User: What surface does this minibinder cover on its target, a pyocin immunity protein from the Pseudomonas putida group?

Target: MNITQLKTYLDNLGRPLDELVAESIFPSGPILEPFPESLSIFIEPVPGLTASFWAETRAFESISVLLVEGFSEAPVYAHALPEPYSVCKSRESALKIFGEPMLSKGPFKMPIVLQELGGWDKFALTSMGYPELAIVVDYDVQLNVTGFAFTVKETGYERDRAEAQSLIAASEPHRS

Starting binder: GFPLFLFVKKQLEKIVEKYKDSKEKVLEEIELWERTLEELGHPNADNQMAIELIEYFKNKAKQ

This is the structural model for those sequences.
Amino acid sequence: MNITQLKTYLDNLGRPLDELVAESIFPSGPILEPFPESLSIFIEPVPGLTASFWAETRAFESISVLLVEGFSEAPVYAHALPEPYSVCKSRESALKIFGEPMLSKGPFKMPIVLQELGGWDKFALTSMGYPELAIVVDYDVQLNVTGFAFTVKETGYERDRAEAQSLIAASEPHRS
Amino acid sequence: GFPLFLFVKKQLEKIVEKYKDSKEKVLEEIELWERTLEELGHPNADNQMAIELIEYFKNKAKQ
Repeated sequence: MNITQLKTYLDNLGRPLDELVAESIFPSGPILEPFPESLSIFIEPVPGLTASFWAETRAFESISVLLVEGFSEAPVYAHALPEPYSVCKSRESALKIFGEPMLSKGPFKMPIVLQELGGWDKFALTSMGYPELAIVVDYDVQLNVTGFAFTVKETGYERDRAEAQSLIAASEPHRS
Repeated sequence: GFPLFLFVKKQLEKIVEKYKDSKEKVLEEIELWERTLEELGHPNADNQMAIELIEYFKNKAKQ
């Protein structure tokens, strides 16, 4: 994917799926609903590239690129990315390019599999001219980059969890 | 695809088949995955959908 194609996706985060299909930004192909009434739906425009949408509003919330074959059946994205993402090969590079992360998780061991995940960082995409967006960078245990997700700063899922947590806090008599 | 969702889905299906004679063991194994994904806390749709799937399987196992 070249810089123009990536810019098109980033400029359209937040917009409804039906509008984006009508404008040929996404194909009219099958929409993947992982199970009935799932909170998110998604499409895979090409193998390894996944766009996700909040099912209630159909808003475009993230586009993800899988760079390294993992322990799942998910296909890897076979095409080049534009700079700086094409040269962002490690956490050290990600920190130089994107600055300090907003949120992070260090190395983590999955059940059943013998290998660990290297964690993830969430950065504001301000350095790339998108202060309203974030990028999530995934790592292996050597801190090599395994994937990117370009996302709205707050998804419908995150908003609903924050609301649910606020209702829990409001029900506690010592915290009014 | 969502690699974490697809992997977790496969593991949950294996758990239900492997321990079909024990609701308690099925719930125990599902709850391990629930704690794992909550600890990972990945801020993406992949992790979100995996957590939703876990809730679906957990509720079904309680019936």

Model: It covers a stretch of strands and the loops around them. The binder's first helix lies by the target's Phe71 and Ala74, its second by the greasy loop from Phe108 to Ile112, and its third by Phe35 and Tyr157. All structures and effects on binding here are computed by a model, with none measured in a laboratory. Each candidate is compared with the template, the best design so far.

User: What does the binder swap Gln48→Met do?

Model: It is predicted to be neutral, so the template stays. In the third helix, Gln48 hydrogen-bonds to the target's Ser40 and rests against Tyr157. Methionine keeps only the Tyr157 contact, which suggests that the bond to Ser40 adds little.

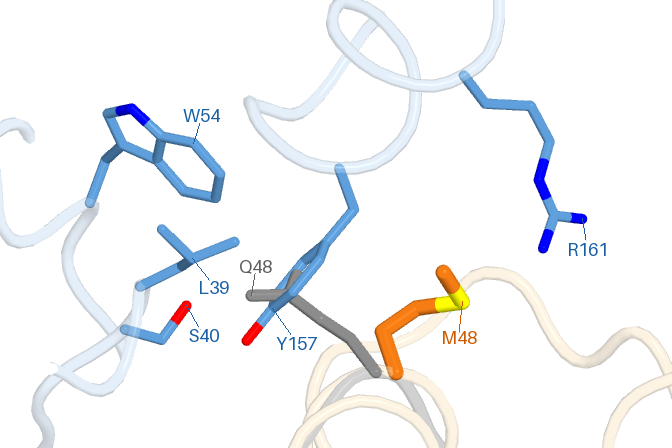
Gln48→Met near the target's Ser40 and Tyr157, with the old side chain gray, the new one orange and target residues blue. Here and below, any dashes link polar atoms that lie close in one sampled model; the description keeps to bonds found in a majority of the models.

User: And Phe2→Tyr, in the binder's opening loop?

Model: This candidate scores above the template and replaces it. Both rings lie against the target's Phe42 and Thr50, so the contacts do not explain the gain. A hydroxyl may simply suit this partly polar patch.

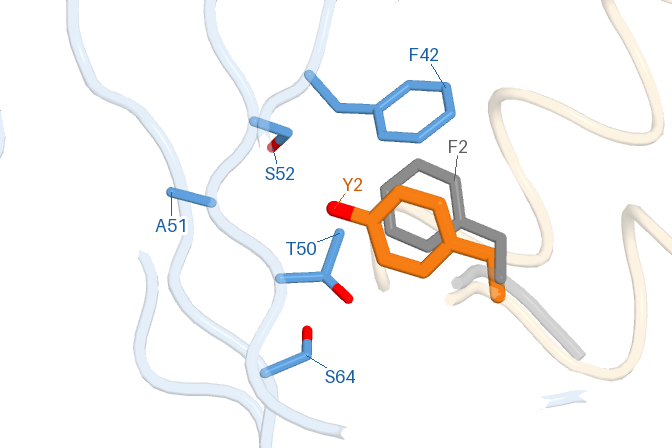
Phe2→Tyr beside the target's Phe42, Thr50 and Ser52.

User: How does Gln48→Glu fare?

Model: It is a predicted gain, and Glu48 joins Tyr2 in the template. Glutamate keeps the contact with the target's Tyr157 and adds a hydrogen bond to Thr155, despite the like charge of Glu158 nearby. The two side chains are nearly the same shape, so the benefit probably comes from the charged carboxylate.

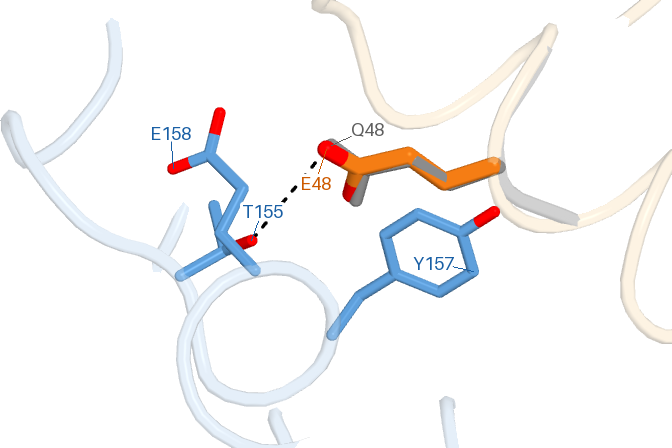
Gln48→Glu with the target's Thr155, Tyr157 and Glu158.

User: What about Tyr2→Leu?

Model: It is inferior by the score, and Tyr2 stays. Leucine still touches the target's Phe42 but loses Thr50. An aromatic ring seems to span this surface better than a shorter, branched side chain.

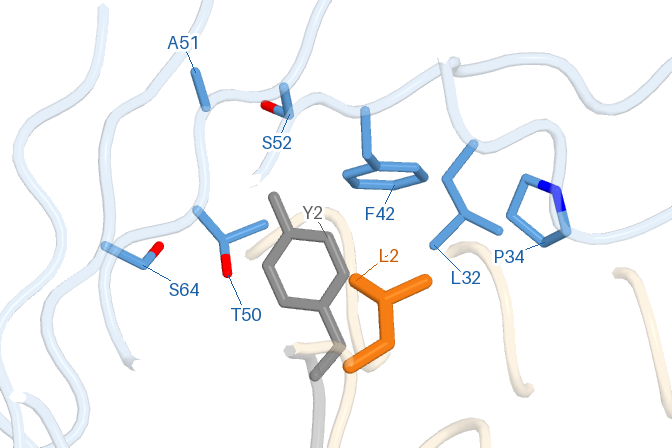
Tyr2→Leu near the target's Phe42 and Thr50.

User: Suppose Leu40→Val, Gly41→Asp and Glu48→Val come together.

Model: The candidate scores far below the template. At the end of the second helix, Val40 keeps the target's Phe108 and a backbone bond to Trp120 but loses Leu117. Asp41, replacing a glycine that hardly meets the target, forms salt bridges with Lys105 and Arg161 and a hydrogen bond to Tyr157. Val48 touches Leu39 and Tyr157 but gives up the charge and the Thr155 bond. The new salt bridges do not rescue the set, and no single swap can be blamed.

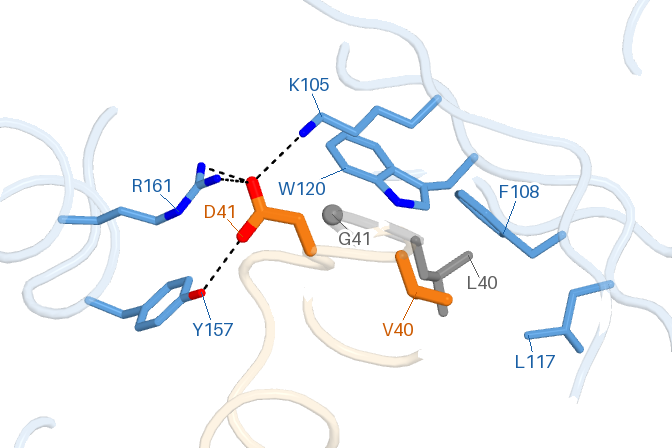
Leu40→Val and Gly41→Asp among the target's Lys105, Phe108, Leu117, Trp120 and Arg161.

User: What happens with Glu48→Arg?

Model: It is predicted to be strongly deleterious. Arginine stays against the target's Tyr157 but loses the Thr155 bond, and it forms no salt bridge with Glu158. A positive charge may be unwelcome here because the target's Arg161 is also in the neighborhood.

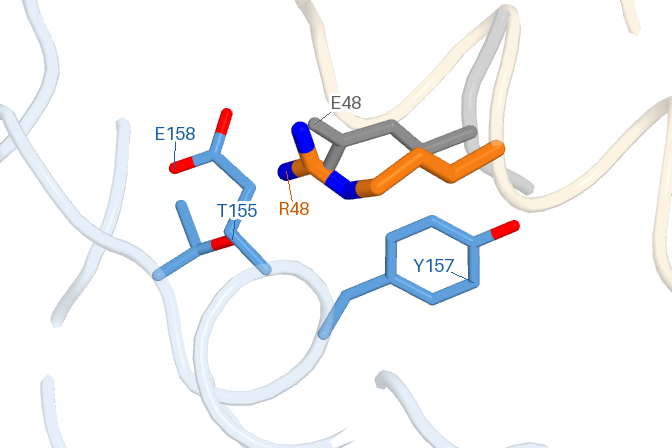
Glu48→Arg with the target's Thr155, Tyr157 and Glu158.

User: And Phe7→Leu, in the first helix?

Model: It scores level with the template, which keeps Phe7. Leucine meets the same target residues, Phe71 and Val113, so a hydrophobic side chain appears sufficient without a ring. Elsewhere, the binder's Glu48 trades its Thr155 bond for a salt bridge with Arg161.

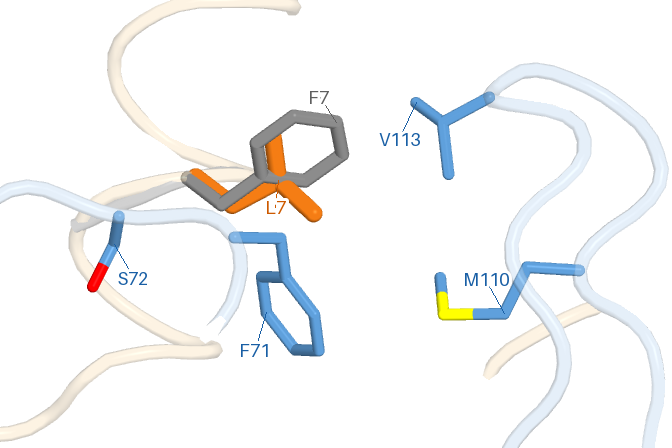
Phe7→Leu against the target's Phe71 and Val113.

User: How does Pro3→Lys compare?

Model: By the model, it is much less likely to bind. Pro3, at the start of the first helix, nestles against the target's Leu66 and Ala74 and makes a backbone hydrogen bond to Ser72. Lysine retains only Ala74. A compact, rigid ring probably fits this nonpolar spot and steadies the helix in a way that a flexible, charged chain cannot.

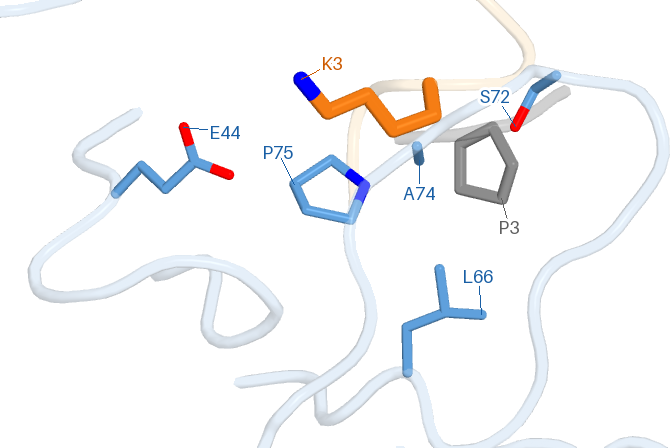
Pro3→Lys near the target's Leu66, Ser72 and Ala74.

User: What of Leu40→Tyr, Pro43→Gly and Tyr56→Arg together?

Model: The set is predicted to be beneficial, and all three enter the template. Tyr40 keeps the target's Phe108 and the backbone bond to Trp120, though it loses Leu117. In the loop after the second helix, Gly43 exchanges proline's contacts with Trp120, Lys122 and Val136 for a backbone hydrogen bond to Lys122. In the third helix, Arg56 stays against Phe35, as tyrosine does, and adds hydrogen bonds to the backbone of Pro36 and Glu37. Arginine is well suited to a loop's exposed carbonyls, but the credit belongs to the set. Elsewhere, the binder's Tyr2 leaves Phe42 and bonds to Ser52.

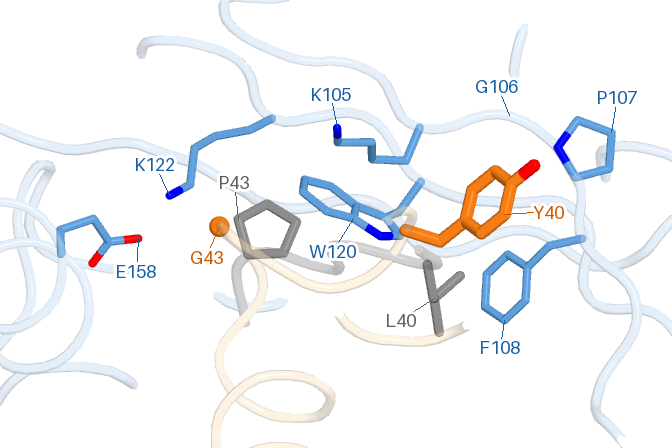
Leu40→Tyr and Pro43→Gly near the target's Phe108, Trp120 and Lys122.

User: What does Glu52→Asp do?

Model: The score shows no real change, and Glu52 stays. From the third helix, the shorter acid still touches the target's Phe35 and Leu39 and bonds to the Leu39 backbone. It loses Ser38 and a hydrogen bond to Tyr157, which therefore seem dispensable.

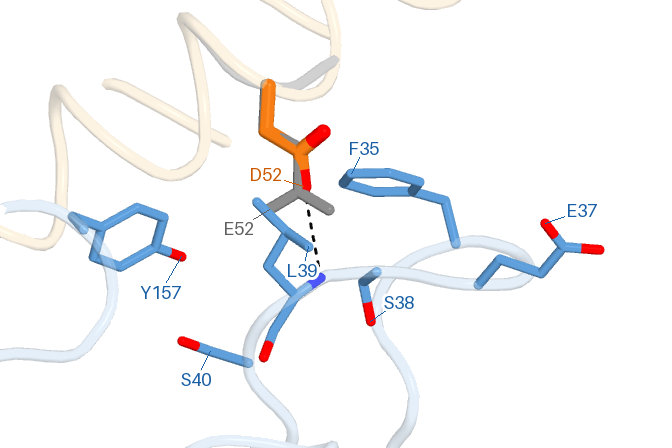
Glu52→Asp with the target's Phe35, Ser38, Leu39 and Tyr157.

User: And Glu39→Asp, Glu52→Asn and Leu53→Val as a group?

Model: That is a large predicted loss. Asp39 preserves the backbone bond to the target's Lys105, and Val53 still meets Phe35. Asn52 sheds the same contacts as aspartate, but also the Leu39 backbone bond and the negative charge. That difference may matter, although all three new residues also favor helices less than the old ones, so the cause is uncertain.

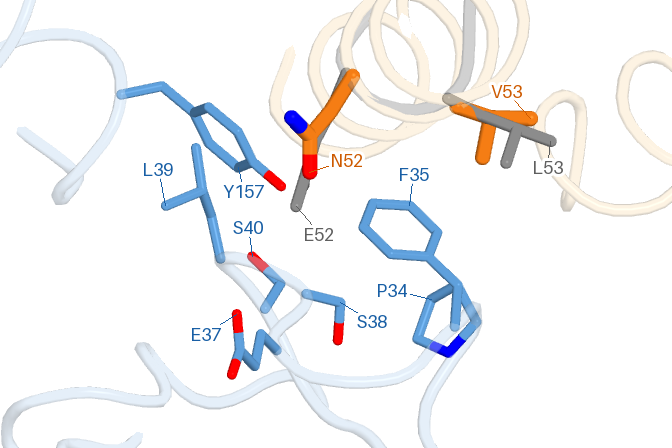
Glu52→Asn and Leu53→Val near the target's Phe35, Leu39 and Tyr157.

User: How about Phe5→Tyr, Glu39→Gln and Asn47→Gln?

Model: This candidate scores below the template. Tyr5 stays against the target's Pro34 and Phe35 and adds a hydrogen bond to the Pro34 backbone, while Gln47 settles against Trp120, which asparagine only grazes. However, Gln39 loses the backbone bond to Lys105, and the binder's Tyr2 and Gly43 lose their bonds to Ser52 and Lys122. These losses may outweigh the additions, but the swaps cannot be judged separately.

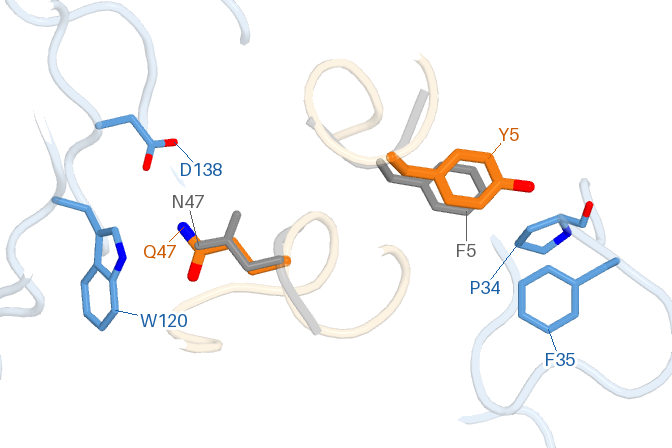
Phe5→Tyr and Asn47→Gln with the target's Pro34, Phe35 and Trp120.

User: What comes of Glu29→Tyr, Gly43→Arg and Glu52→Asp?

Model: The combination is predicted to be deleterious. Tyr29 leans on the target's Ile112, which glutamate hardly reaches. Arg43 gives up the Lys122 backbone bond for contact with Trp120 and Val136 and a salt bridge to Asp138, while the binder's Asn44 loses Trp120. Asp52 now touches only Phe35. Since that swap is neutral alone, the cost probably involves one or both of the others. Arginine might, for example, disturb a loop shape that glycine allows.

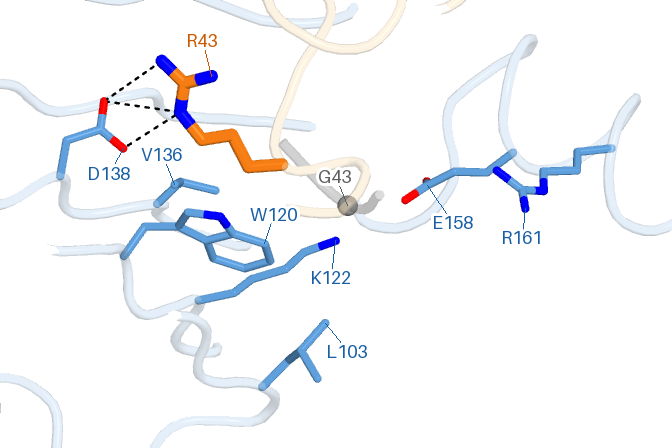
Gly43→Arg among the target's Trp120, Lys122, Val136 and Asp138.

User: Does Ile51→Leu matter?

Model: It is neutral by the score, so Ile51 remains. Neither side chain makes lasting contact with the target from this third-helix position, and the two are chemically alike.

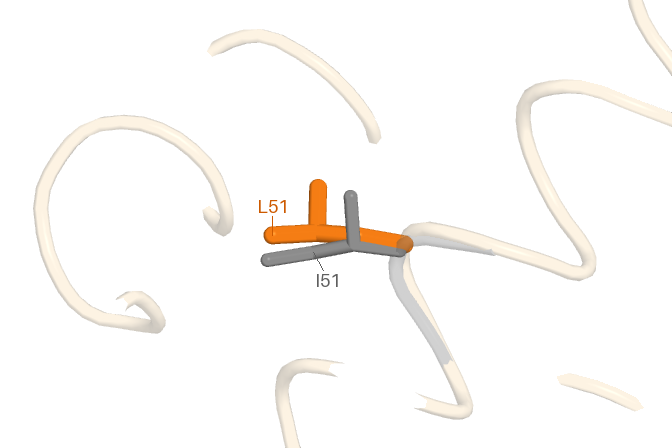
Ile51→Leu, with no target residue close enough to be drawn.

User: What about Glu48→Gln?

Model: It is far inferior by the score. In the current template, Glu48 rests on the target's Tyr157 and forms a salt bridge with Arg161. Glutamine keeps Tyr157 but cannot form that bridge, and the binder's Lys10 also loses its pairing with Glu73. With the shape almost unchanged, the missing charge is the likely cause.

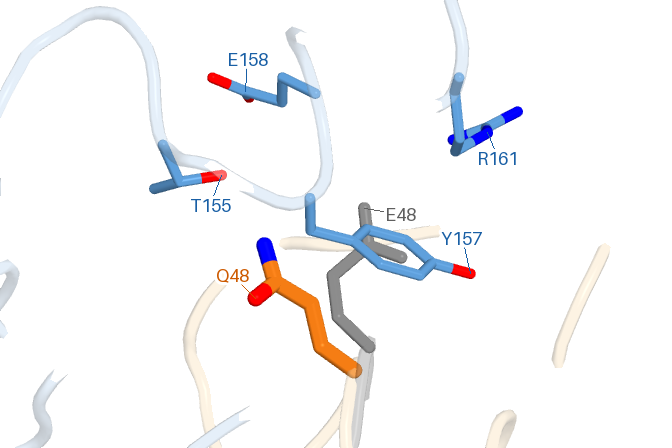
Glu48→Gln with the target's Tyr157, Glu158 and Arg161.

User: And Glu48→Leu?

Model: Leucine brings a large predicted loss, and Glu48 stays. It too touches the target's Tyr157 without the Arg161 bridge. Every side chain tried here reaches Tyr157, so the acid appears to be what sets glutamate apart.

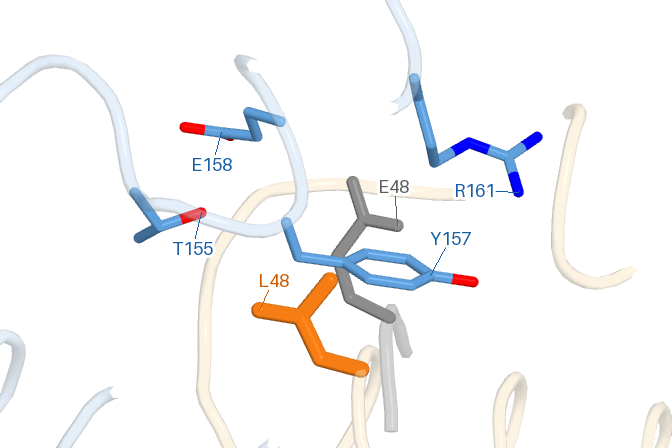
Glu48→Leu with the target's Tyr157, Glu158 and Arg161.

User: Which design is best overall?

Model: The template carrying Phe2→Tyr, Leu40→Tyr, Pro43→Gly, Gln48→Glu and Tyr56→Arg scores far above the starting binder, and its interface is predicted with confidence.

Final binder: GYPLFLFVKKQLEKIVEKYKDSKEKVLEEIELWERTLEEYGHGNADNEMAIELIERFKNKAKQ

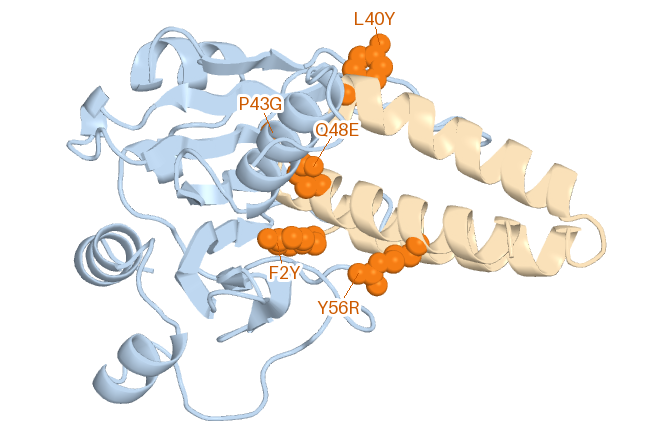
The whole final complex, with the target pale blue, the binder pale orange and the side chains that differ from the start as orange spheres.

User: What does this target want from a binder?

Model: The predictions most clearly favor glutamate at binder position 48, beside the target's Tyr157 and Arg161. They also favor tyrosine at 2, by Thr50 and Ser52, and proline at 3, against Leu66. Position 7 accepts phenylalanine or leucine against Phe71 and Val113, and position 52 accepts either acid by the Leu39 backbone. Tyr40, Gly43 and Arg56 are favored as a set, bonding to the target's Trp120, Lys122 and the backbone of Pro36 and Glu37, respectively.

The modelled interface also rests on the binder's Trp33 and Thr36 against the loop around Pro111, and on its Phe5 and Leu53 against Phe35, though none of these is changed alone.

The predictions argue against an uncharged or positive residue at 48, lysine at 3 and leucine at 2. They also caution against trading existing bonds for new contacts, since candidates that add salt bridges or hydrogen bonds can still score below the template.